# Side-chain changes in a minibinder against a DUF3368 domain-containing protein

The target is a DUF3368 domain-containing protein from Cyanophyceae, and the sequence used here may represent one domain of it. Its binding site is a mostly helical, largely hydrophobic surface with polar and acidic residues alongside.

Target sequence: MIVISDTSALANLAVVDHLWLLEVIYEKLIIPESVAREITMATNPQISAIVQLDWIQTRCLSTNGYHLARQLQR

Starting minibinder, 80 residues: MLRIRIDYENKIAIFDRNGRERVIPFEEAEVLEEPGRRVYAFRLPDGTTPGLIFEPGVTHIFIYNENGEQLPATTIREPN

The predicted pose of the binder on its target:
Amino acid sequence: MIVISDTSALANLAVVDHLWLLEVIYEKLIIPESVAREITMATNPQISAIVQLDWIQTRCLSTNGYHLARQLQR
Amino acid sequence: MLRIRIDYENKIAIFDRNGRERVIPFEEAEVLEEPGRRVYAFRLPDGTTPGLIFEPGVTHIFIYNENGEQLPATTIREPN
Repeated sequence: MIVISDTSALANLAVVDHLWLLEVIYEKLIIPESVAREITMATNPQISAIVQLDWIQTRCLSTNGYHLARQLQR
Repeated sequence: MLRIRIDYENKIAIFDRNGRERVIPFEEAEVLEEPGRRVYAFRLPDGTTPGLIFEPGVTHIFIYNENGEQLPATTIREPN
């Protein structure tokens, strides 16, 4: 299981239909809420649909350098 | 940890993560081991060729389309 905090890494693979490589390599991904928000706001549907994949989970991961205590996952 | 096995007889790459296997068919595969890095390239039935480069804490993904053009590379840095 891996946390990906770089939106462009996801977008670059998504636009060439190779995002599935990440599922094969990592099985499940975790993305911070801020990354999920950026993705959801993308105009390209290949990118904005990323948050709908069942193997990508959005979580509040702000313990490292955020005021994380405020953000509980749900 | 991820383990990748290449079954050249059956032309499948087996990605094993914590006992869970994902099987990817390929038409051709190359593996190159160098100090500090391991490189895999798989020509897939759809004509594309993903390349995976594993280095300590970093994974690079390169994809060649069916015309042999390299698409934008992706680098993934593993935490810790």

The starting binder lays its β-strands against target A9, L13, V16, W20, L21, V24, I25 and Y26. It also forms hydrogen bonds to target H18 and Y26 and salt bridges to target E23 and E27. All structures and binding outcomes described here are computed rather than measured.

## T74V

The predicted effect of T74V on binding is neutral relative to the starting design. On binder strand 8, threonine and the similarly shaped valine both rest against target A9 and L13. Elsewhere, binder R20 loses contact with target E27. The change is not kept.

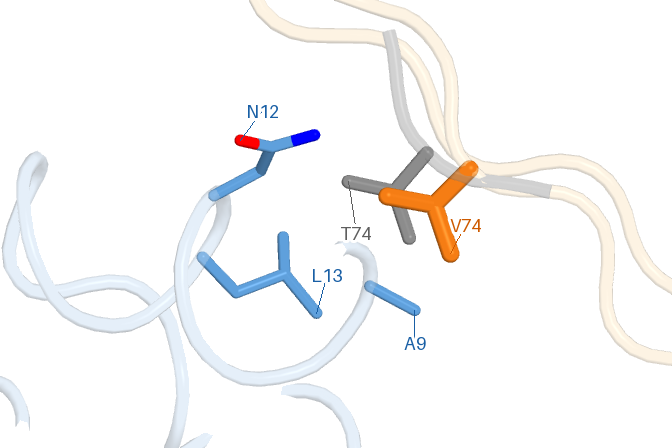
T74V beside target A9, N12 and L13, with the old side chain in gray, the new one in orange and target residues in blue. The close-ups each come from a single predicted structure, whose polar contacts are dashed; some don't hold up in repeat predictions, and the text doesn't count them.

## R22K

The computed outcome for R22K, compared with the starting design, is a wash. Like arginine, lysine on strand 3 forms a salt bridge with target E23 and touches target V24, suggesting that either long, positive side chain serves. The binder retains R22.

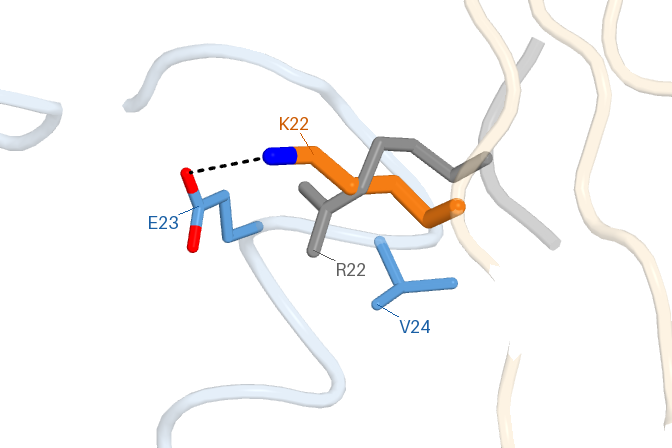
R22K with target E23 and V24.

## I63Y

With I63Y, predicted binding suffers. Binder I63, on strand 7, lies against target H18, whereas the tyrosine variant cannot be placed reliably on the target. The ring may be too bulky for this spot, but there are no dependable contacts to confirm that. The change is dropped.

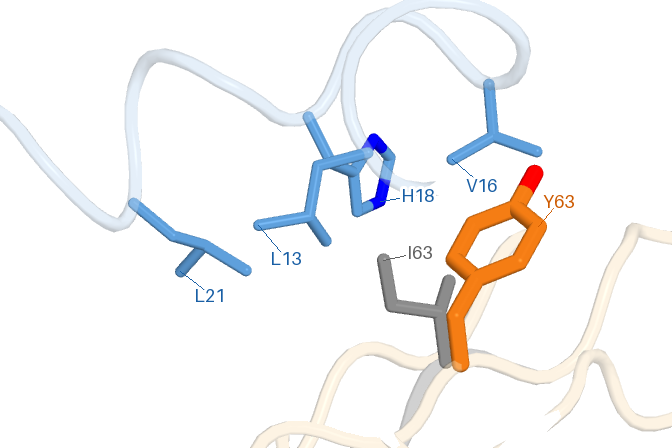
I63Y with target L13, V16, H18 and L21.

## I63H

The I63H variant is predicted to bind less tightly than the starting design. Its binding arrangement is also uncertain. Since neither ring substitutes for isoleucine next to target H18, the position plausibly prefers an aliphatic side chain to a flat, more polar one. Isoleucine stays.

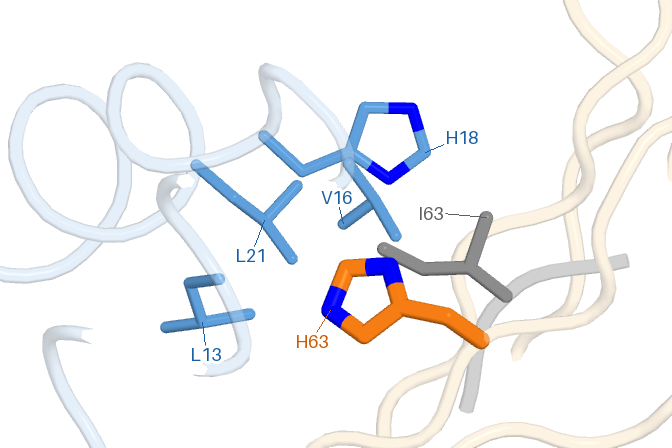
I63H with target L13, V16, H18 and L21.

## T59V + N65D

Against the starting design, T59V + N65D likely wins on predicted binding. On strand 7, binder T59 hydrogen-bonds to target Y26, while valine only grazes that residue. Binder position 65 lies in a loop and makes no persistent target contact as asparagine or aspartate.

The hydrogen bond appears dispensable, but the contacts do not explain the gain, and neither change can be credited alone. Both are carried forward in the best design so far.

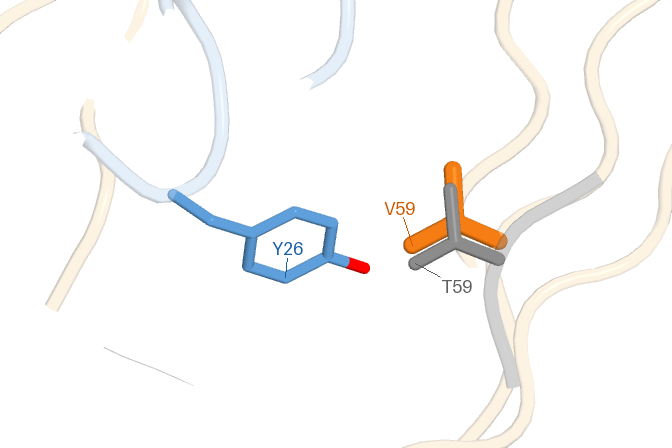
T59V with target Y26.

## T74V on the T59V + N65D background

Compared with the best design so far, T74V produces equivalent modelled binding. Valine again preserves the contacts with target A9 and L13, while binder R17 loses its contact with target E27. Replacing the hydroxyl with a methyl group brings no evident benefit here, and T74 remains.

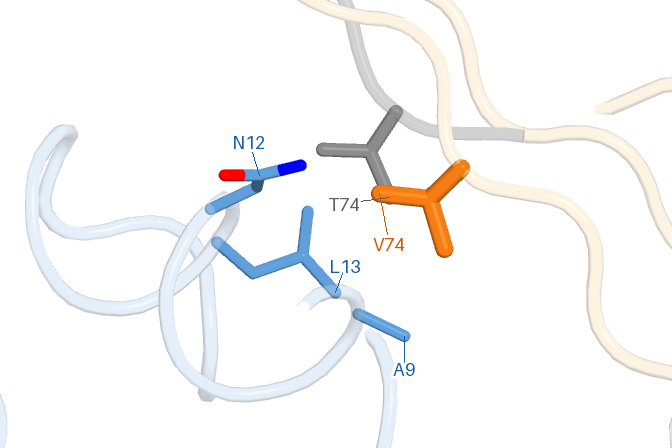
T74V with target A9, N12 and L13.

## E78P

The predicted effect of E78P is unfavorable for binding. Binder E78, on strand 8, lies against target I2 and Y26 and hydrogen-bonds to the latter. The proline variant yields no trustworthy placement. Proline lacks both the carboxylate and a backbone NH, so it may remove the polar contact and distort the strand. It is not adopted.

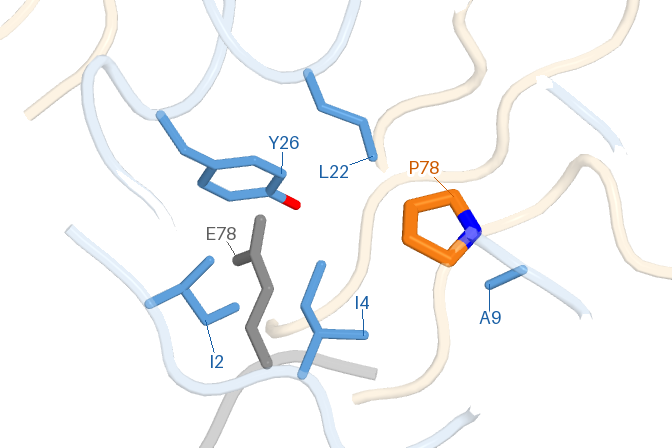
E78P, laid onto the earlier design's pose, with target I2, I4, A9, L22 and Y26.

## T75S

For T75S, the computed comparison with the best design so far is a wash. Although binder position 75 sits between interface residues on strand 8, neither side chain steadily engages the target. This fits the way successive side chains point to opposite faces of a strand. The change is not kept.

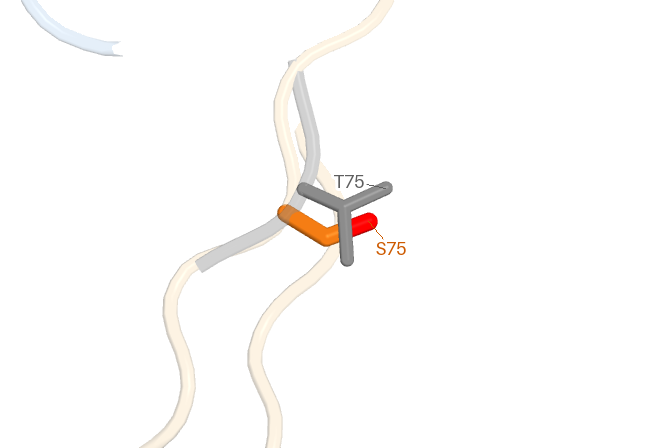
T75S, with no target residue close enough to be drawn.

## V59I

With V59I, modelled binding suffers. Binder V59 only brushes target Y26, and the longer isoleucine settles against it. The added contact therefore does not account for the loss. One possibility is that the extra bulk hinders the fit of neighboring residues. Valine is retained.

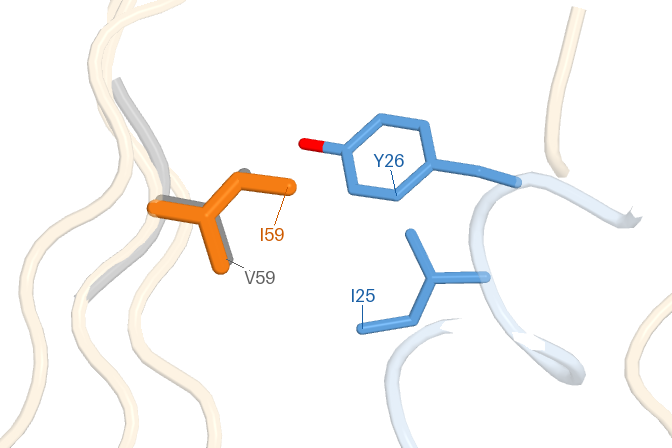
V59I with target I25 and Y26.

## R20K

The R20K variant is expected to bind about as tightly as the best design so far. Lysine on strand 3 still touches target E27 but lacks arginine's salt bridge to it. That bridge seems to contribute little, as is common for charge pairs exposed to water. The binder keeps R20.

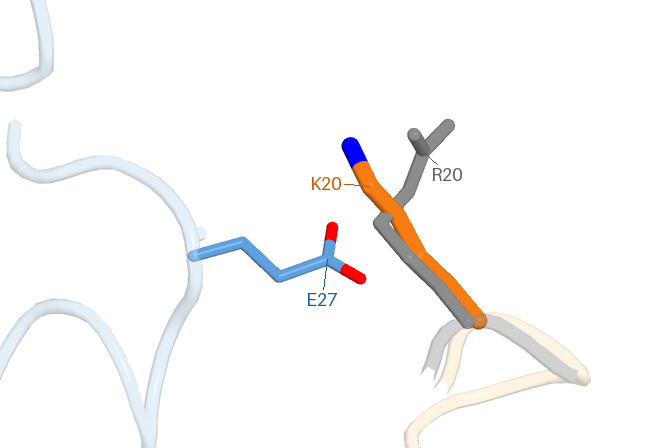
R20K with target E27.

## G36D

Against the best design so far, G36D likely ties on predicted binding. This binder loop position has no lasting target contact before or after the change, so the new charge presumably finds no partner across the interface. Glycine remains.

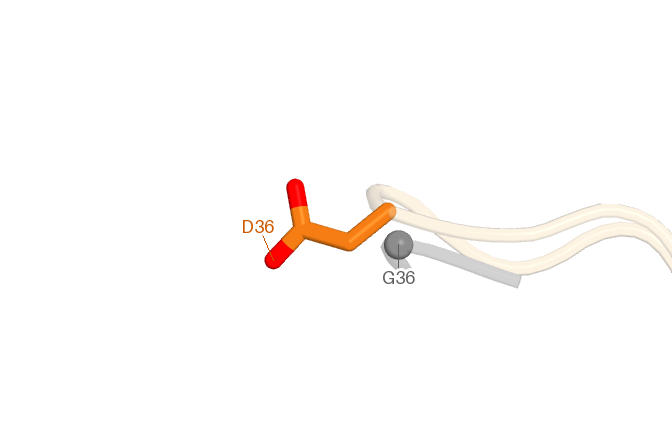
G36D, with no target residue near enough to show.

## P72A

Compared with the best design so far, P72A produces much tighter predicted binding. On strand 8, proline rests on target N12, whereas alanine meets target V16. The backbone of binder A73 gains a hydrogen bond to target N12, binder T74 gains one to the backbone of target A9, and binder I63 reaches target L13. In exchange, packing is lost between binder P50 and target H18, binder L71 and target V16, and binder T74 and target A9.

Removing proline's rigid ring plausibly lets the strand settle more favorably along the target helix. This variant becomes the best design so far.

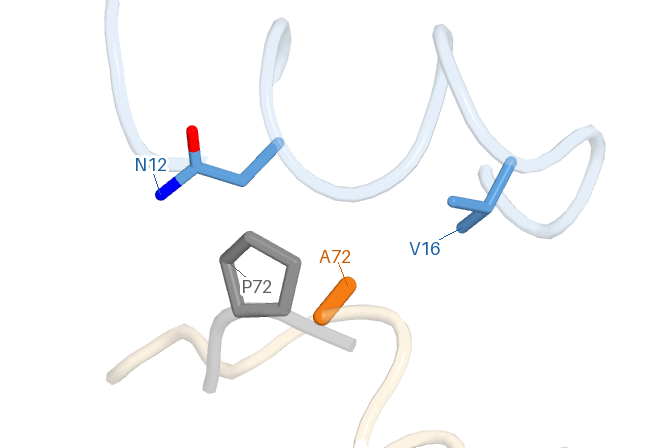
P72A with target N12 and V16.

## L2I

The computed effect of L2I is neutral for binding. Leucine on binder strand 1 sits against target I25, while isoleucine only skims target V24 and I25. Contacts from binder R20 to target E27 and from binder I76 to target I4 also disappear. The interface seems to tolerate this lighter packing, but the change is not kept.

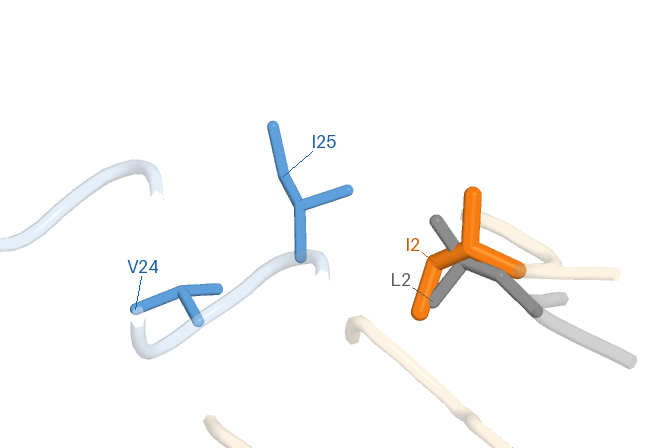
Binder L2I with target V24 and I25.

## T74V on the T59V + N65D + P72A background

The predicted outcome for T74V, relative to the best design so far, is a gain. Here binder T74 hydrogen-bonds to the backbone of target A9 and touches target L13. Valine gives up the bond and makes nonpolar contact with both residues. Binder A72 loses its contact with target V16, and binder A73 its hydrogen bond to target N12.

The same change is neutral in both backgrounds containing P72, so its benefit appears to depend on P72A. The freed strand may seat valine better on this hydrophobic patch, although valine's partners are the same each time. The change is carried forward.

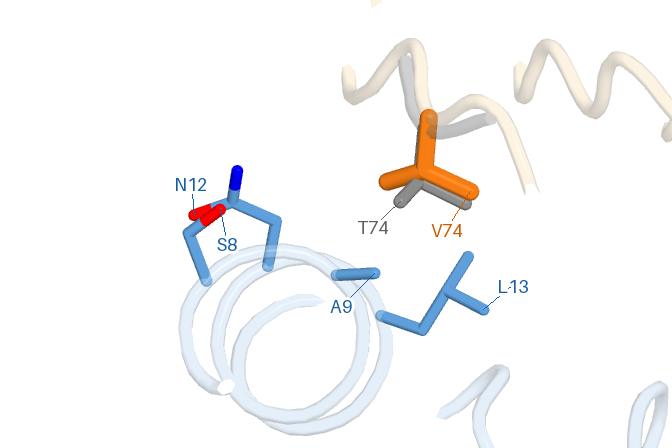
T74V with target S8, A9, N12 and L13.

## R22K + E78V

With R22K + E78V, predicted binding suffers. Lysine preserves the salt bridge to target E23. Valine still contacts target I2 and Y26 but cannot supply glutamate's hydrogen bond to the tyrosine. Binder P50 also parts from target L21, and binder I63 from target L13.

Because R22K alone is neutral in the starting design, E78V is the likelier cause, though it is not isolated here. Neither change is kept.

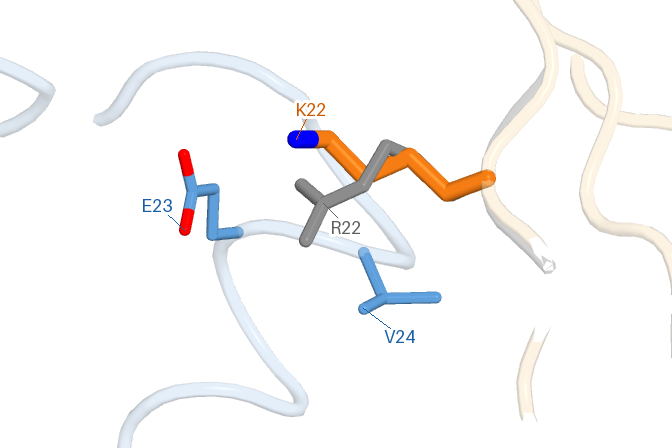
R22K with target E23 and V24.

## R17P + E78L

The R17P + E78L variant is predicted to bind far less tightly than the best design so far. On strand 2, binder R17 hydrogen-bonds to the backbone of target I25 and leans on target E27, while proline makes only glancing contact with target V24, I25 and E27. Binder L78 touches target Y26 but loses the hydrogen bond to it and the contact with target I2. Binder P50 and I63 again disengage from target L21 and L13, respectively.

Lost hydrogen bonds and a proline within a strand could both contribute, and their shares cannot be separated. The pair is discarded.

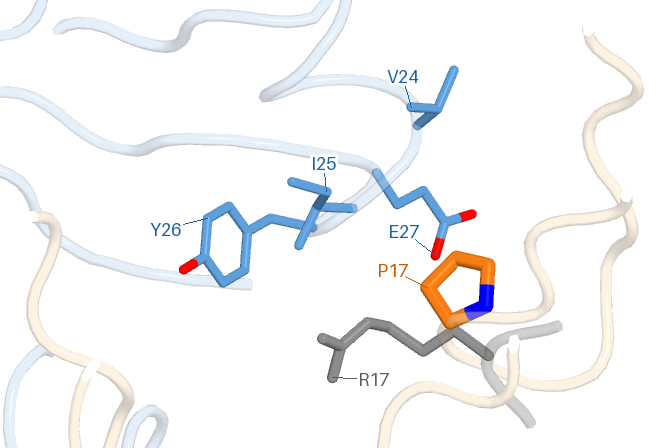
R17P with target V24, I25, Y26 and E27.

## R22Y + T48R

Against the best design so far, R22Y + T48R likely loses on modelled binding. Tyrosine contacts target E23, V24 and E27, but replaces the salt bridge to E23 with a hydrogen bond. On strand 6, binder R48 stays against target H18 but bonds to the backbone of target V16, whereas threonine bonds to the histidine. Packing of binder R17 on target E27 and of binder P50 on target L21 is lost.

The original polar pairings may suit the site better, though either change could be responsible. Neither is adopted.

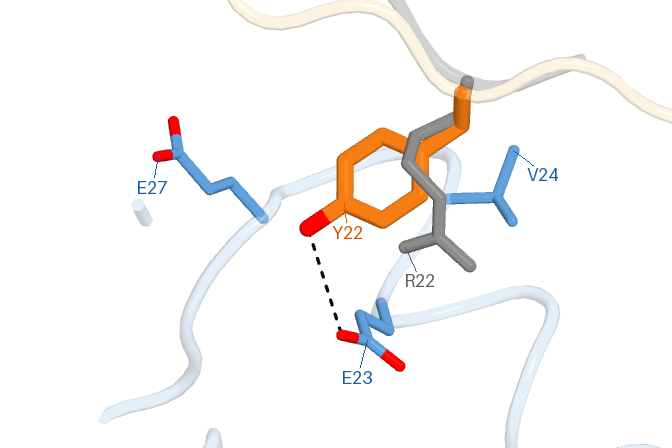
R22Y with target E23, V24 and E27.

## F42L

Compared with the best design so far, F42L produces equivalent predicted binding. Neither residue at this position on binder strand 5 contacts the target consistently, which probably explains why a smaller hydrophobic side chain is tolerated. Phenylalanine stays.

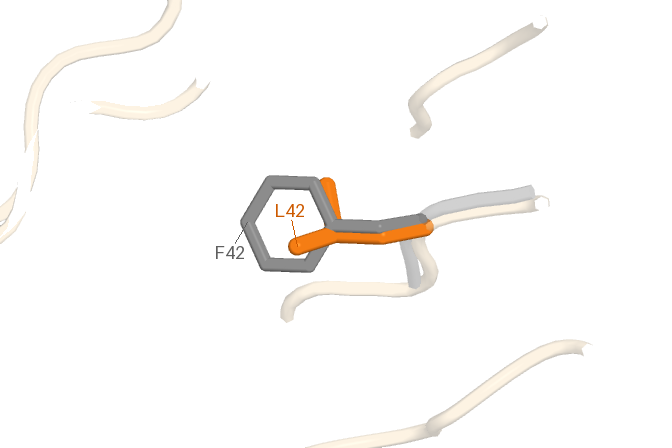
F42L, with no target residue close enough to be drawn.

## G36E

The modelled effect of G36E is neutral for binding. Like glycine and aspartate, glutamate in this binder loop finds no stable partner on the target, so a longer acidic side chain seems to add nothing. The change is not kept.

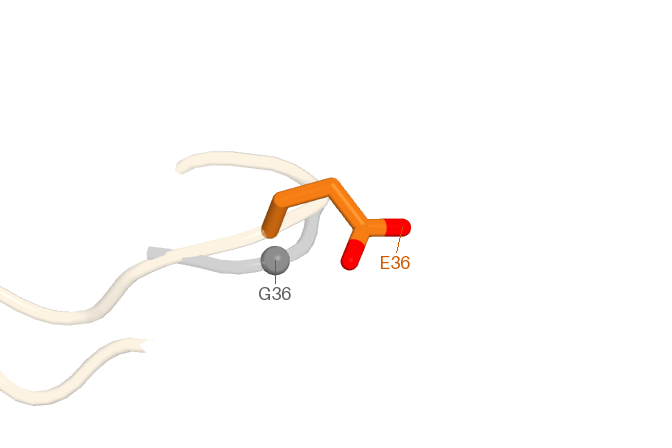
G36E, with no target residue near enough to show.

## T59V + N65D + P72A + T74V and the preferences of the target

The best design overall carries T59V + N65D + P72A + T74V. It is predicted to bind far better than the starting design, and its interface is modelled with confidence.

Final sequence: MLRIRIDYENKIAIFDRNGRERVIPFEEAEVLEEPGRRVYAFRLPDGTTPGLIFEPGVVHIFIYDENGEQLAAVTIREPN

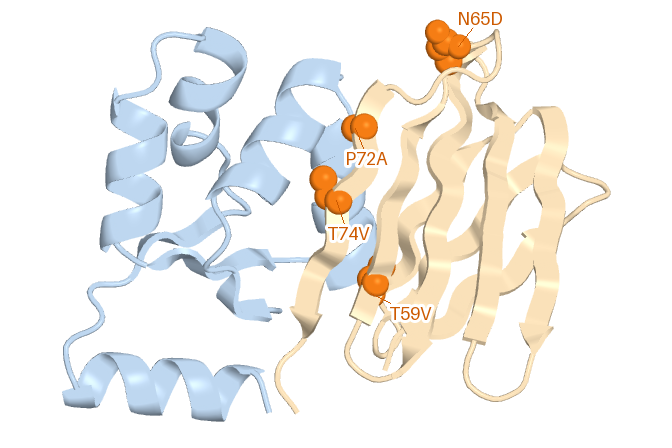
The whole final complex, with the target in pale blue, the binder in pale orange and side chains that differ from the start as orange spheres.

The predictions favor a hydrophobic sheet face laid across the target's helices. Binder I61, I63, L71 and V74 cover the patch formed by target A9, L13 and V16. Binder L2, F15, I24, L44, P50 and L52 cover target W20, L21, V24 and I25. Binder I76 meets target I4, L22 and Y26, and binder P79 reaches target I2 and Q73. The clearest preference is for alanine over proline at binder position 72, after which valine is favored over threonine at 74.

Around this core, the favored design keeps specific polar partners. Binder R17 bonds to the backbone of target I25, binder T48 to target H18 and binder E78 to target Y26, while arginine or lysine at binder position 22 can pair with target E23. Support for these comes mostly from combined changes, so their individual importance is uncertain.

The predictions disfavor tyrosine or histidine at binder position 63, isoleucine in place of valine at 59, and proline at 78 and possibly at 17. The substitutions tried at binder positions 2, 20, 36, 42 and 75 make little difference. An extra contact or hydrogen bond does not by itself mean tighter predicted binding, and a neutral change can become favorable once a nearby residue is altered.